# Tuning a nanobody against a Microcoleus crystallin-related protein

The target is a beta/gamma crystallin-related protein from an unclassified Microcoleus, possibly a single domain of it.

Target sequence: MPPASPVTPIPVVAELYSAVNYGGRKLIIFEDVDNLGTYSAYDNLTSSVKVFAGPNYTPGDKIRLYDTFSGSGAYIELEPGEYPDLAKSHTFANKTSSTRFIKA

Starting nanobody: EVQLVESGGGLVQPGGSLRLSCTASGMDITDLLLGWYRQAPGNQRELAATITNLGTTYYADSVKGRFTISRDKNTVYLQMNSLKPEDTAVYYCHLLELLGGLGLRQYWGQGTQVTVSS

Predicted structure:
Amino acid sequence: MPPASPVTPIPVVAELYSAVNYGGRKLIIFEDVDNLGTYSAYDNLTSSVKVFAGPNYTPGDKIRLYDTFSGSGAYIELEPGEYPDLAKSHTFANKTSSTRFIKA
Amino acid sequence: EVQLVESGGGLVQPGGSLRLSCTASGMDITDLLLGWYRQAPGNQRELAATITNLGTTYYADSVKGRFTISRDKNTVYLQMNSLKPEDTAVYYCHLLELLGGLGLRQYWGQGTQVTVSS
């Protein structure tokens, strides 16, 4: 029998870009990151973001971007959507050091 | 047309090792999320491991330290060491494609049986 279609347990996926308008380097994440510096020195580089509703998405699920390591400090929250310029929309370009995926 | 072909399953004794392979054809998988899921009889399909375009890995707690996911060109691998009877399942290759307009597309392999039996 063909297998049932399973629910992939990924509520949100984010693409973090190092330049505005989805330019520069792209980092794809779907789990909390305590230190973006461990990913090819990605600390303080995020300037634009795409946030995807994953297969297991529930409305209100989101990613939180923190300006300090280990989910601390000031933060912004992004629901699924396109964010081409975090400096203009959130005053948060080149600040992100850690991430948290928040369940609604 | 995209096709996923899994291989490397089989029967193995407890404590043994197997290496699963999944080769994609008809697309470049460089920027996709790649993973392995498994489904034991009577259970829901569960994630075993995933790997991102930059090599970041995630493992279910039940396999952490024993399984290793890796990728090379259009192939994703799952090295399974120290196998236990509870690892018996059909293992499915999974690709997640991130599309423009925030779309997602999933691709599933046909599955390969892994049986761990004394």
């Amino acid at each position: 029998m063909p297998p049932a279609s399973p629910v992939t347990p990924i509520p949100v996926v984010a693409e973090l870009y190092s330049a505005v308008n989805y330019g520069g380097r792209k980092l794809i994440i779907f789990e909390d990151v305590d230190n973006l510096g461990t990913y090819s020195a990605y600390d303080n580089l995020t300037s634009s973001v795409k946030v995807f509703a994953g297969p297991n998405y529930t409305p209100g699920d989101k990613i939180r971007l923190y300006d300090t390591f280990s989910g601390s400090g000031a933060y912004i929250e992004l629901e699924p959507g396109e964010y081409p310029d975090l400096a203009k929309s959130h005053t948060f370009a080149n600040k992100t050091s850690s991430t948290r995926f928040i369940k609604a | 047309e995209v096709q996923l072909v899994e291989s490397g399953g089989g029967l193995v004794q407890p404590g043994g090792s197997l290496r699963l392979s999944c080769t994609a054809s008809g697309m470049d998988i460089t920027d996709l999320l790649l993973g392995w899921y498994r489904q034991a009889p009577g259970n829901q399909r569960e994630l075993a491991a995933t790997i991102t375009n930059l090599g970041t890995t995630y493992y279910a707690d039940s396999v952490k330290g024993r399984f290793t996911i890796s990728r090379d060109k259009n192939t994703v691998y799952l090295q399974m060491n120290s196998l236990k009877p509870e690892d018996t399942a059909v293992y499915y290759c999974h690709l997640l494609e991130l599309l423009g307009g925030l779309g997602l597309r999933q691709y599933w392999g046909q599955g390969t049986q892994v049986t761990v039996s004394s």

The site spans target strands containing V13, I28 and F52, and loops containing T8, F30, E31, Y39 and P55. Numbering runs sequentially along each chain, with no antibody scheme. Every structure and binding outcome here is predicted rather than measured. Each design mutates the parent, meaning the best nanobody so far.

## 1. Y58E, Q106Y

Binder Y58 in CDR2 contacts target E31, while Q106 in CDR3 hydrogen-bonds to target T8. Predicted binding improves, making this the parent. The pose shifts, with E58 meeting target T8 and Y106 grazing target P55. Neither mutation can be credited alone.

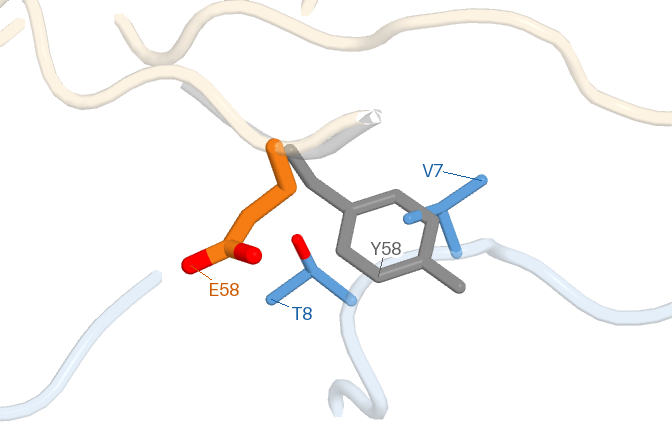
Y58E near target V7 and T8, old binder overlaid on the new pose, with the old side chain gray, the new orange and target residues blue. Dashes in these pictures mark polar contacts in a single prediction; only those that persist from model to model count as bonds in the text.

## 2. L32Y, Y106I

L32 in CDR1 grazes target F30, and Y106 grazes target P55. The calculation disfavors the pair. I106 rests against target P55, but Y32 finds no steady partner. The shifted pose separates binder L33 from target I10, which may contribute.

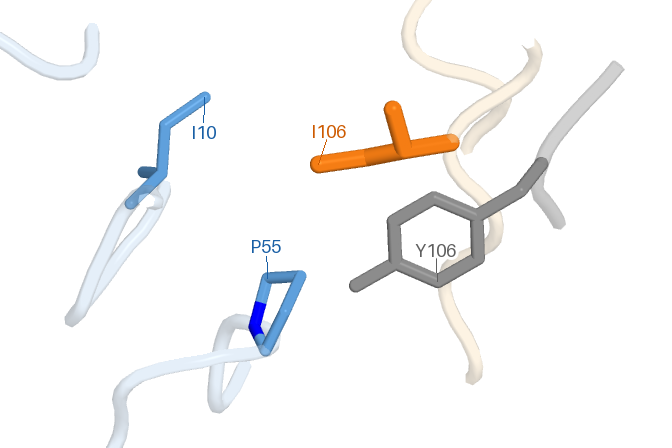
Y106I beside target I10 and P55.

## 3. L54Y, L104F

L54 in CDR2 contacts target E31 and Y39; L104 in CDR3 covers target F52, G54 and P55. Predicted binding falls sharply. Y54 hydrogen-bonds to the target K26 backbone, and F104 reaches target I10 through V13. Despite these additions, the rings may push the binder out of a better fit.

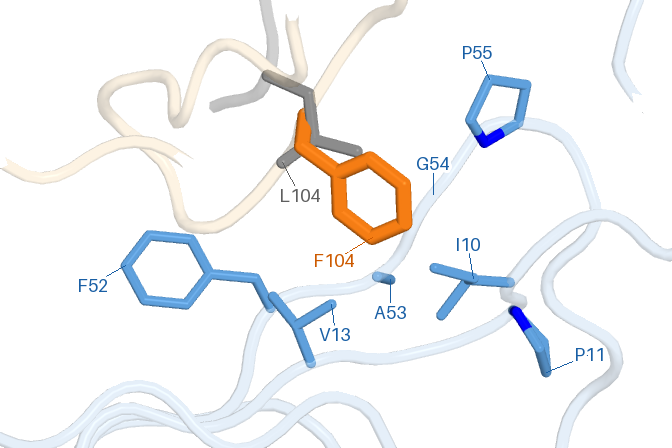
L104F among target I10, V13, F52 and P55.

## 4. L54F, L102G

L54 touches target E31 and Y39, and L102 in CDR3 lies against target K50, F52, G81 and E82. This is a much poorer predicted binder, with no reliable pose. Glycine plausibly removes a hydrophobic anchor, though F54 may also hurt.

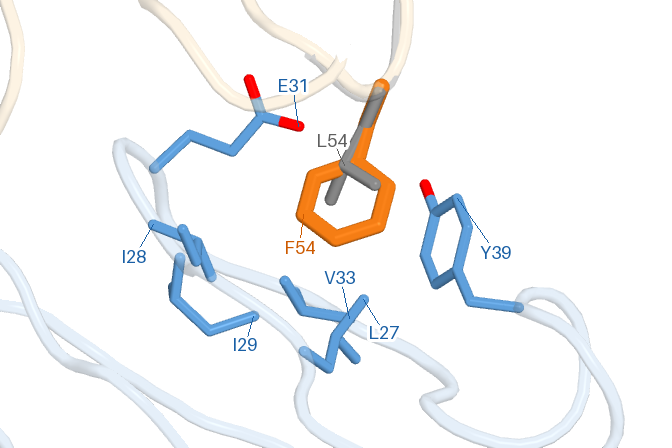
L54F overlaid on the parent's pose, near target L27, E31 and Y39.

## 5. L98R, L99I, G103L, L104S

In CDR3, L98 contacts target V13, E15, I28 and F52. L104 also covers target F52, which L99 and G103 only brush. The modelled interface deteriorates badly. The binder docks differently, with R98 and I99 lacking steady contacts. Replacing two leucines with polar residues probably undermines the hydrophobic packing.

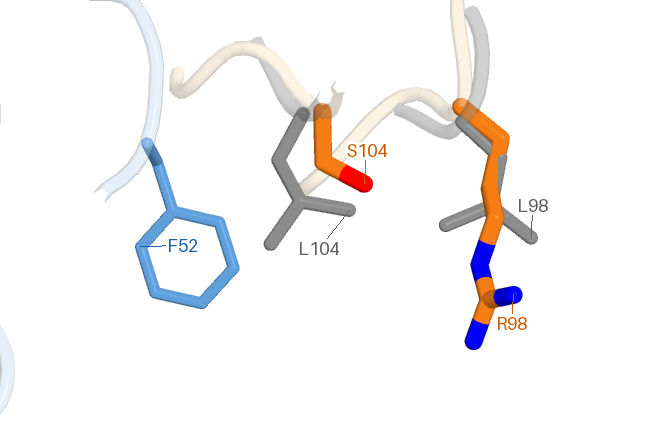
L104S and L98R with target F52, old binder overlaid on the new pose.

## 6. L33M, L54V, T56V, L104I

L33 contacts target I10 and F30, L54 and T56 meet target E31, and L104 covers target F52, G54 and P55. Predicted binding is reduced. In a shifted pose, V56 cannot make threonine's hydrogen bond to target E31, and I104 retains only target F52. Either loss could matter.

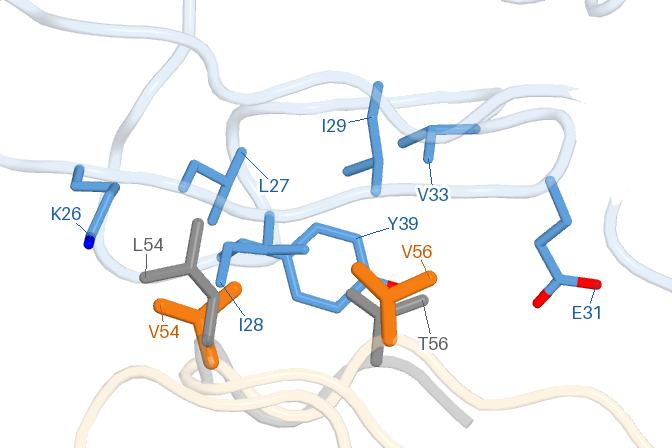
L54V and T56V near target L27, E31 and Y39, old binder overlaid on the new pose.

## 7. D31N, G103R

Binder D31 in CDR1 rests on target I28, and G103 skims target F52. The calculation favors this design, which becomes the parent. Both new side chains make only glancing contact, while binder L98 gains target F30. The contacts offer no clear explanation.

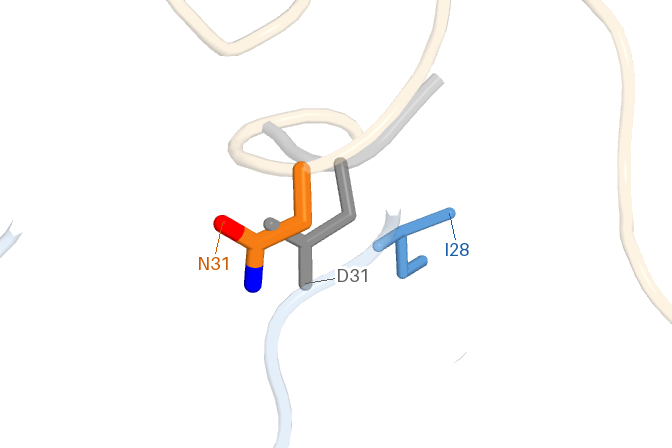
D31N beside target I28.

## 8. N31L, L96K

N31 brushes target I28 and F30, and L96 in CDR3 brushes target F30 and P55. By the model, binding is far less likely, and no dependable pose emerges. A lysine charge beside this nonpolar patch may be costly, although L31 could share the blame.

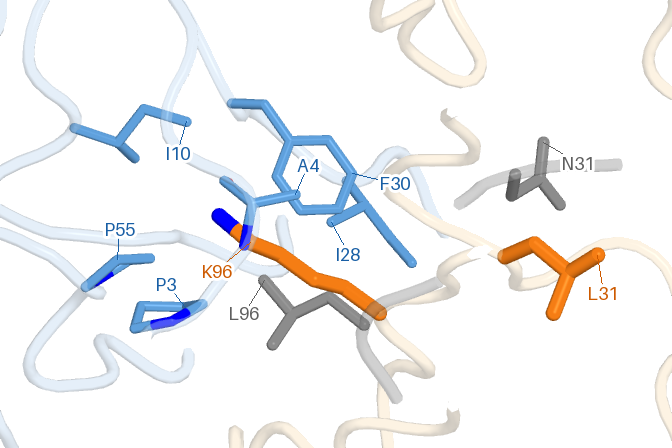
L96K and N31L overlaid on the parent's pose, near target I28, F30 and P55.

## 9. L33S, T52V, L98I, Y106E

L33 and L98 both contact target F30, binder T52 hydrogen-bonds to target E31, and Y106 touches target P3. The design is strongly disfavored by the calculation. The pose shifts, V52 loses the hydrogen bond, and I98 keeps only target F52. A new bond from E106 to target T8 apparently cannot compensate.

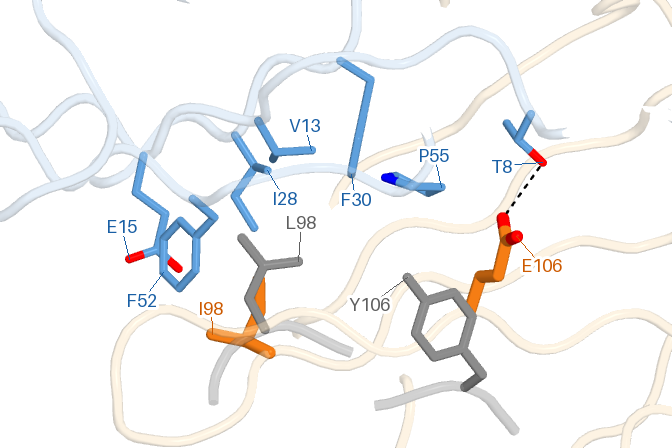
L98I and Y106E with target T8, V13, F30, F52 and P55.

## 10. L32I, Y106L

L32 lightly touches target I28 and F30, while Y106 contacts target P3. The result is a poorer predicted binder. Both replacements merely graze the target, and binder L98 loses target F30, suggesting looser packing.

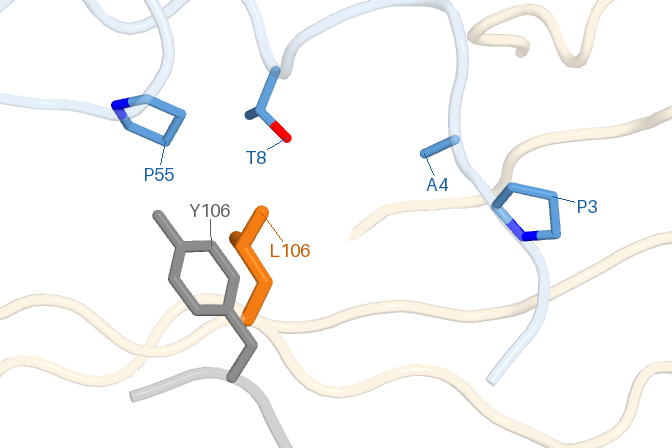
Y106L near target P3, T8 and P55.

## 11. L33Q, T52A

L33 sits against target I10 and F30, and T52 hydrogen-bonds to target E31. The modelled interface deteriorates. Q33 keeps only target F30, and A52 has no hydroxyl to offer the carboxylate. Both losses plausibly contribute.

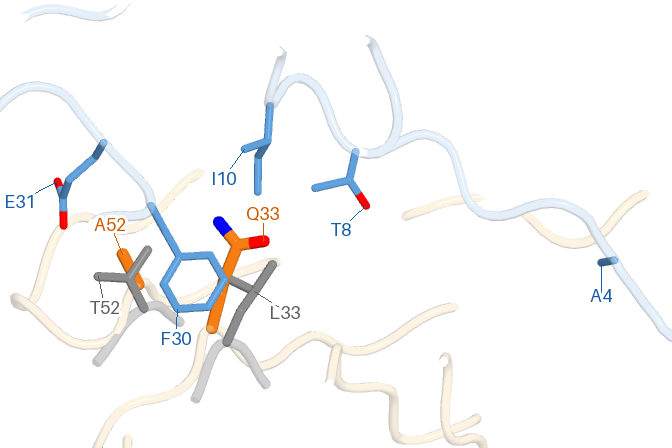
L33Q and T52A with target I10, F30 and E31.

## 12. N53F, E58T

In CDR2, N53 hydrogen-bonds to the target I28 backbone and contacts target F30; E58 has no steady partner in this parent. Predicted binding drops steeply. F53 lies on target L27 and I28, while T58 stays unengaged. Binder T52 loses its packing against target E31, so the ring may displace the loop.

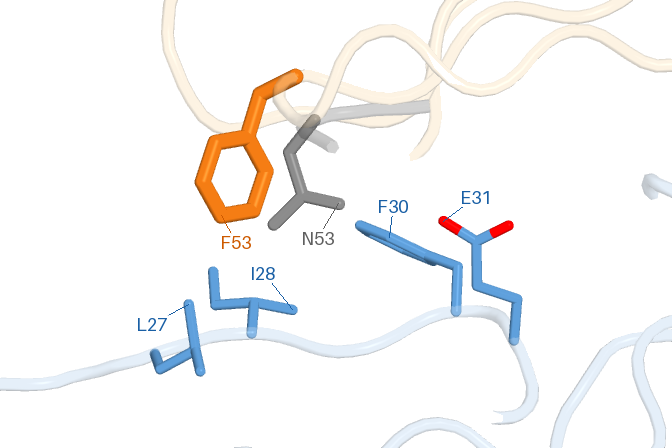
N53F among target L27, I28, F30 and E31.

## 13. L33I, Y59Q

L33 contacts target I10 and F30, whereas Y59 in CDR2 makes no lasting contact. The model finds this design much less likely to bind. I33 trades target I10 for I28, and the shifted pose breaks the bond from binder T52 to target E31. Branching near the backbone may fit poorly, or Y59 may support the loop.

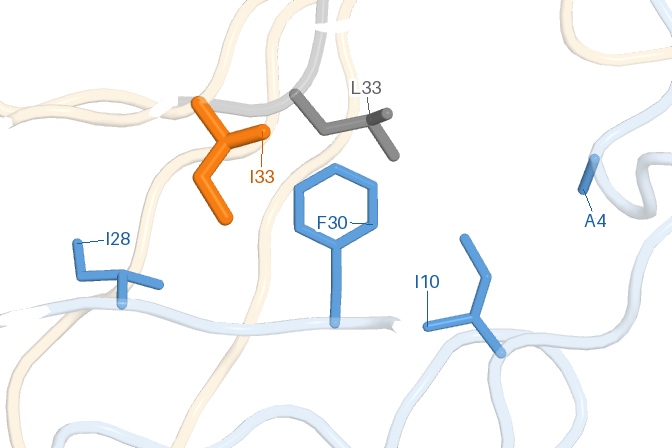
L33I beside target I10, I28 and F30.

## 14. L32H, R103Y

L32 skims target I28 and F30, and R103 skims target F52. Predicted binding is reduced. H32 and Y103 remain similarly peripheral, so the contacts do not explain the decline.

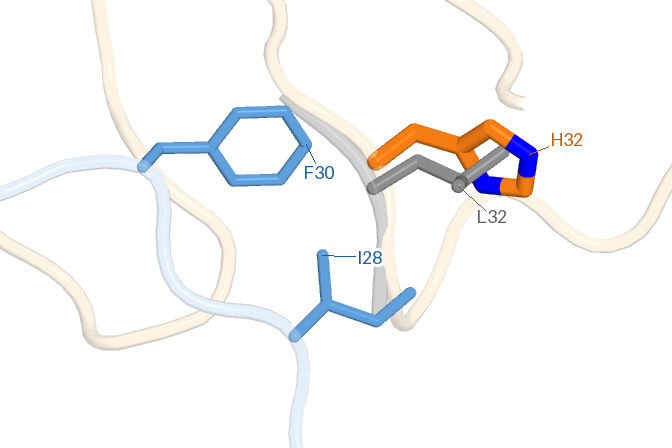
L32H near target I28 and F30.

## 15. N53S, T56I

N53 hydrogen-bonds to the target I28 backbone, and T56 to target E31. The calculation heavily disfavors the pair. S53 disengages, while I56 leans on target E31 and Y39. Losing both hydrogen bonds probably outweighs the added packing.

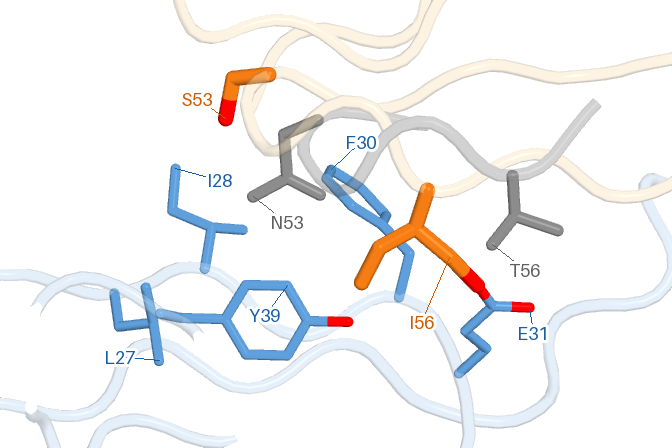
N53S and T56I with target I28, F30, E31 and Y39.

## 16. L32R, L98G, L99I, L104M

L32 and L99 are peripheral, but L98 contacts target V13, E15, F30 and F52, and L104 covers target F52 and G54. Predicted binding is greatly reduced, with no trustworthy pose. Removing the L98 side chain is a likely cause, though it is not isolated.

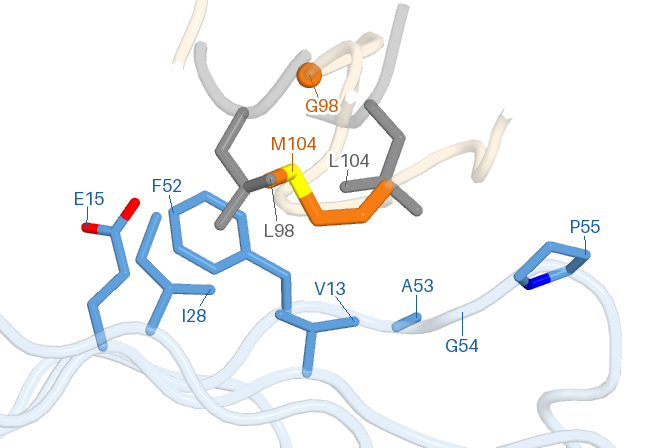
L104M and L98G overlaid on the parent's pose, near target V13, E15 and F52.

## 17. N31D, L32M, N53P, T56S

N31 and L32 brush target I28 and F30; N53 and T56 hydrogen-bond to target I28 and E31, respectively. This is a better predicted binder and becomes the parent. The restored D31 forms a salt bridge with target K26, and P53 lies against target I28 and F30, while M32 and S56 make light contact. Charge pairing and a stiffer loop may repay the lost hydrogen bonds.

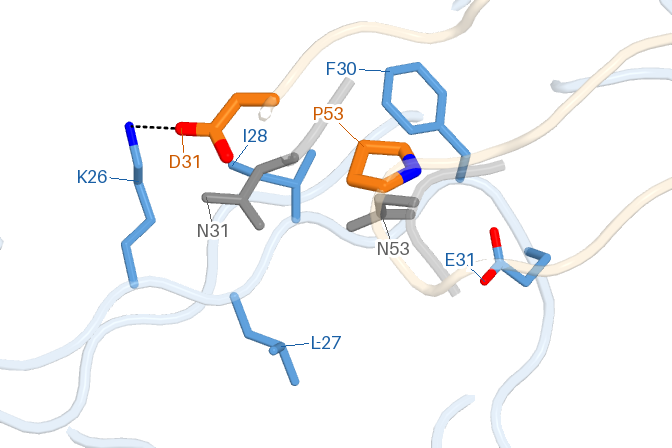
N53P and N31D with target K26, I28 and F30.

## 18. L34T, L96V

L34 in CDR1 has no steady target contact, and L96 now rests on target F30 and P55. The modelled interface improves, and both mutations are kept. T34 stays off the target and V96 only grazes target F30. Contacts do not account for the gain, which might arise within the nanobody.

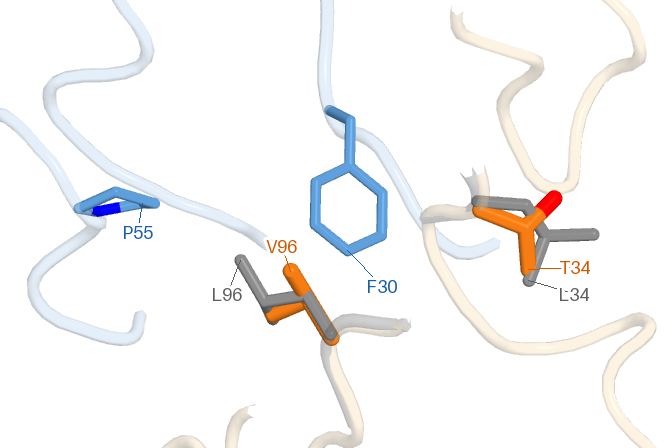
L96V and L34T with target F30 and P55.

## 19. P53W, L102R

P53 contacts target I28 and F30, and L102 lies against target K50, F52, G81 and E82. Binding becomes far less likely by the model, which settles on no reliable pose. Tryptophan may be too bulky, and arginine may suit the surface around target K50 and F52 poorly.

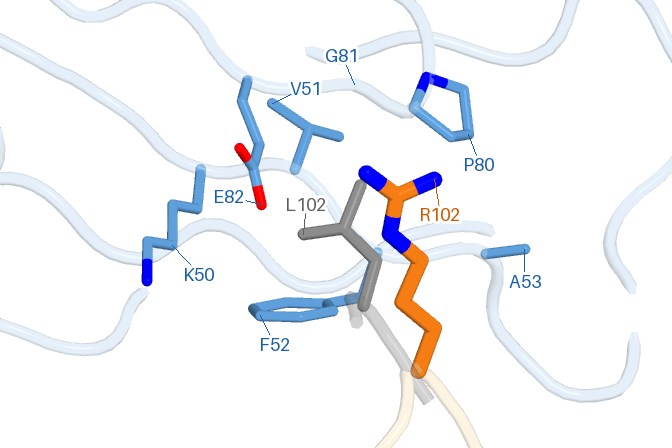
L102R near target K50, F52, G81 and E82.

## What this target wants from a binder

Design 18 is the best overall and a far better predicted binder than the start. It carries L32M, L34T, N53P, T56S, Y58E, L96V, G103R and Q106Y.

Final sequence: EVQLVESGGGLVQPGGSLRLSCTASGMDITDMLTGWYRQAPGNQRELAATITPLGSTEYADSVKGRFTISRDKNTVYLQMNSLKPEDTAVYYCHLVELLGGLRLRYYWGQGTQVTVSS

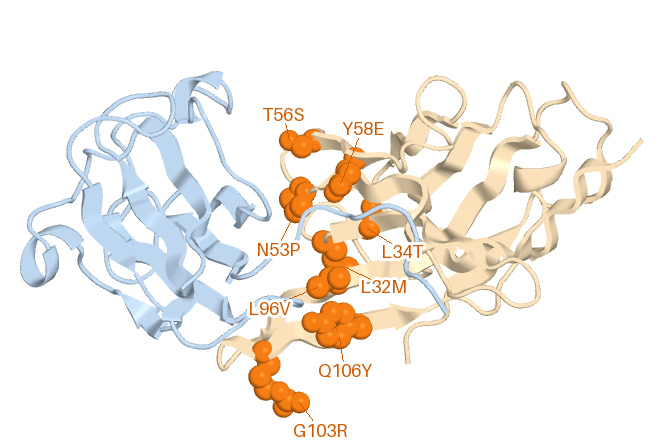
The final complex, target pale blue and binder pale orange, with side chains that differ from the start as orange spheres.

The predictions favor moderately sized nonpolar side chains around two target phenylalanines. Binder L98, L102 and L104 surround target F52, while binder L33, P53 and L98 cover target F30. Binder L54 extends this packing to target L27 and Y39.

At the edges, they favor matched polar groups. In the final model, binder D31 pairs with target K26, the small hydroxyl residues T52 and S56 hydrogen-bond to target E31, and E58 hydrogen-bonds to target T8.

The calculation disfavors designs with aromatics at binder positions 53, 54 or 104, positive charges at 96, 98 or 102, no hydroxyl at 52, or replacements for L33 or L98. Because every design changes several residues, these preferences are inferred from combinations.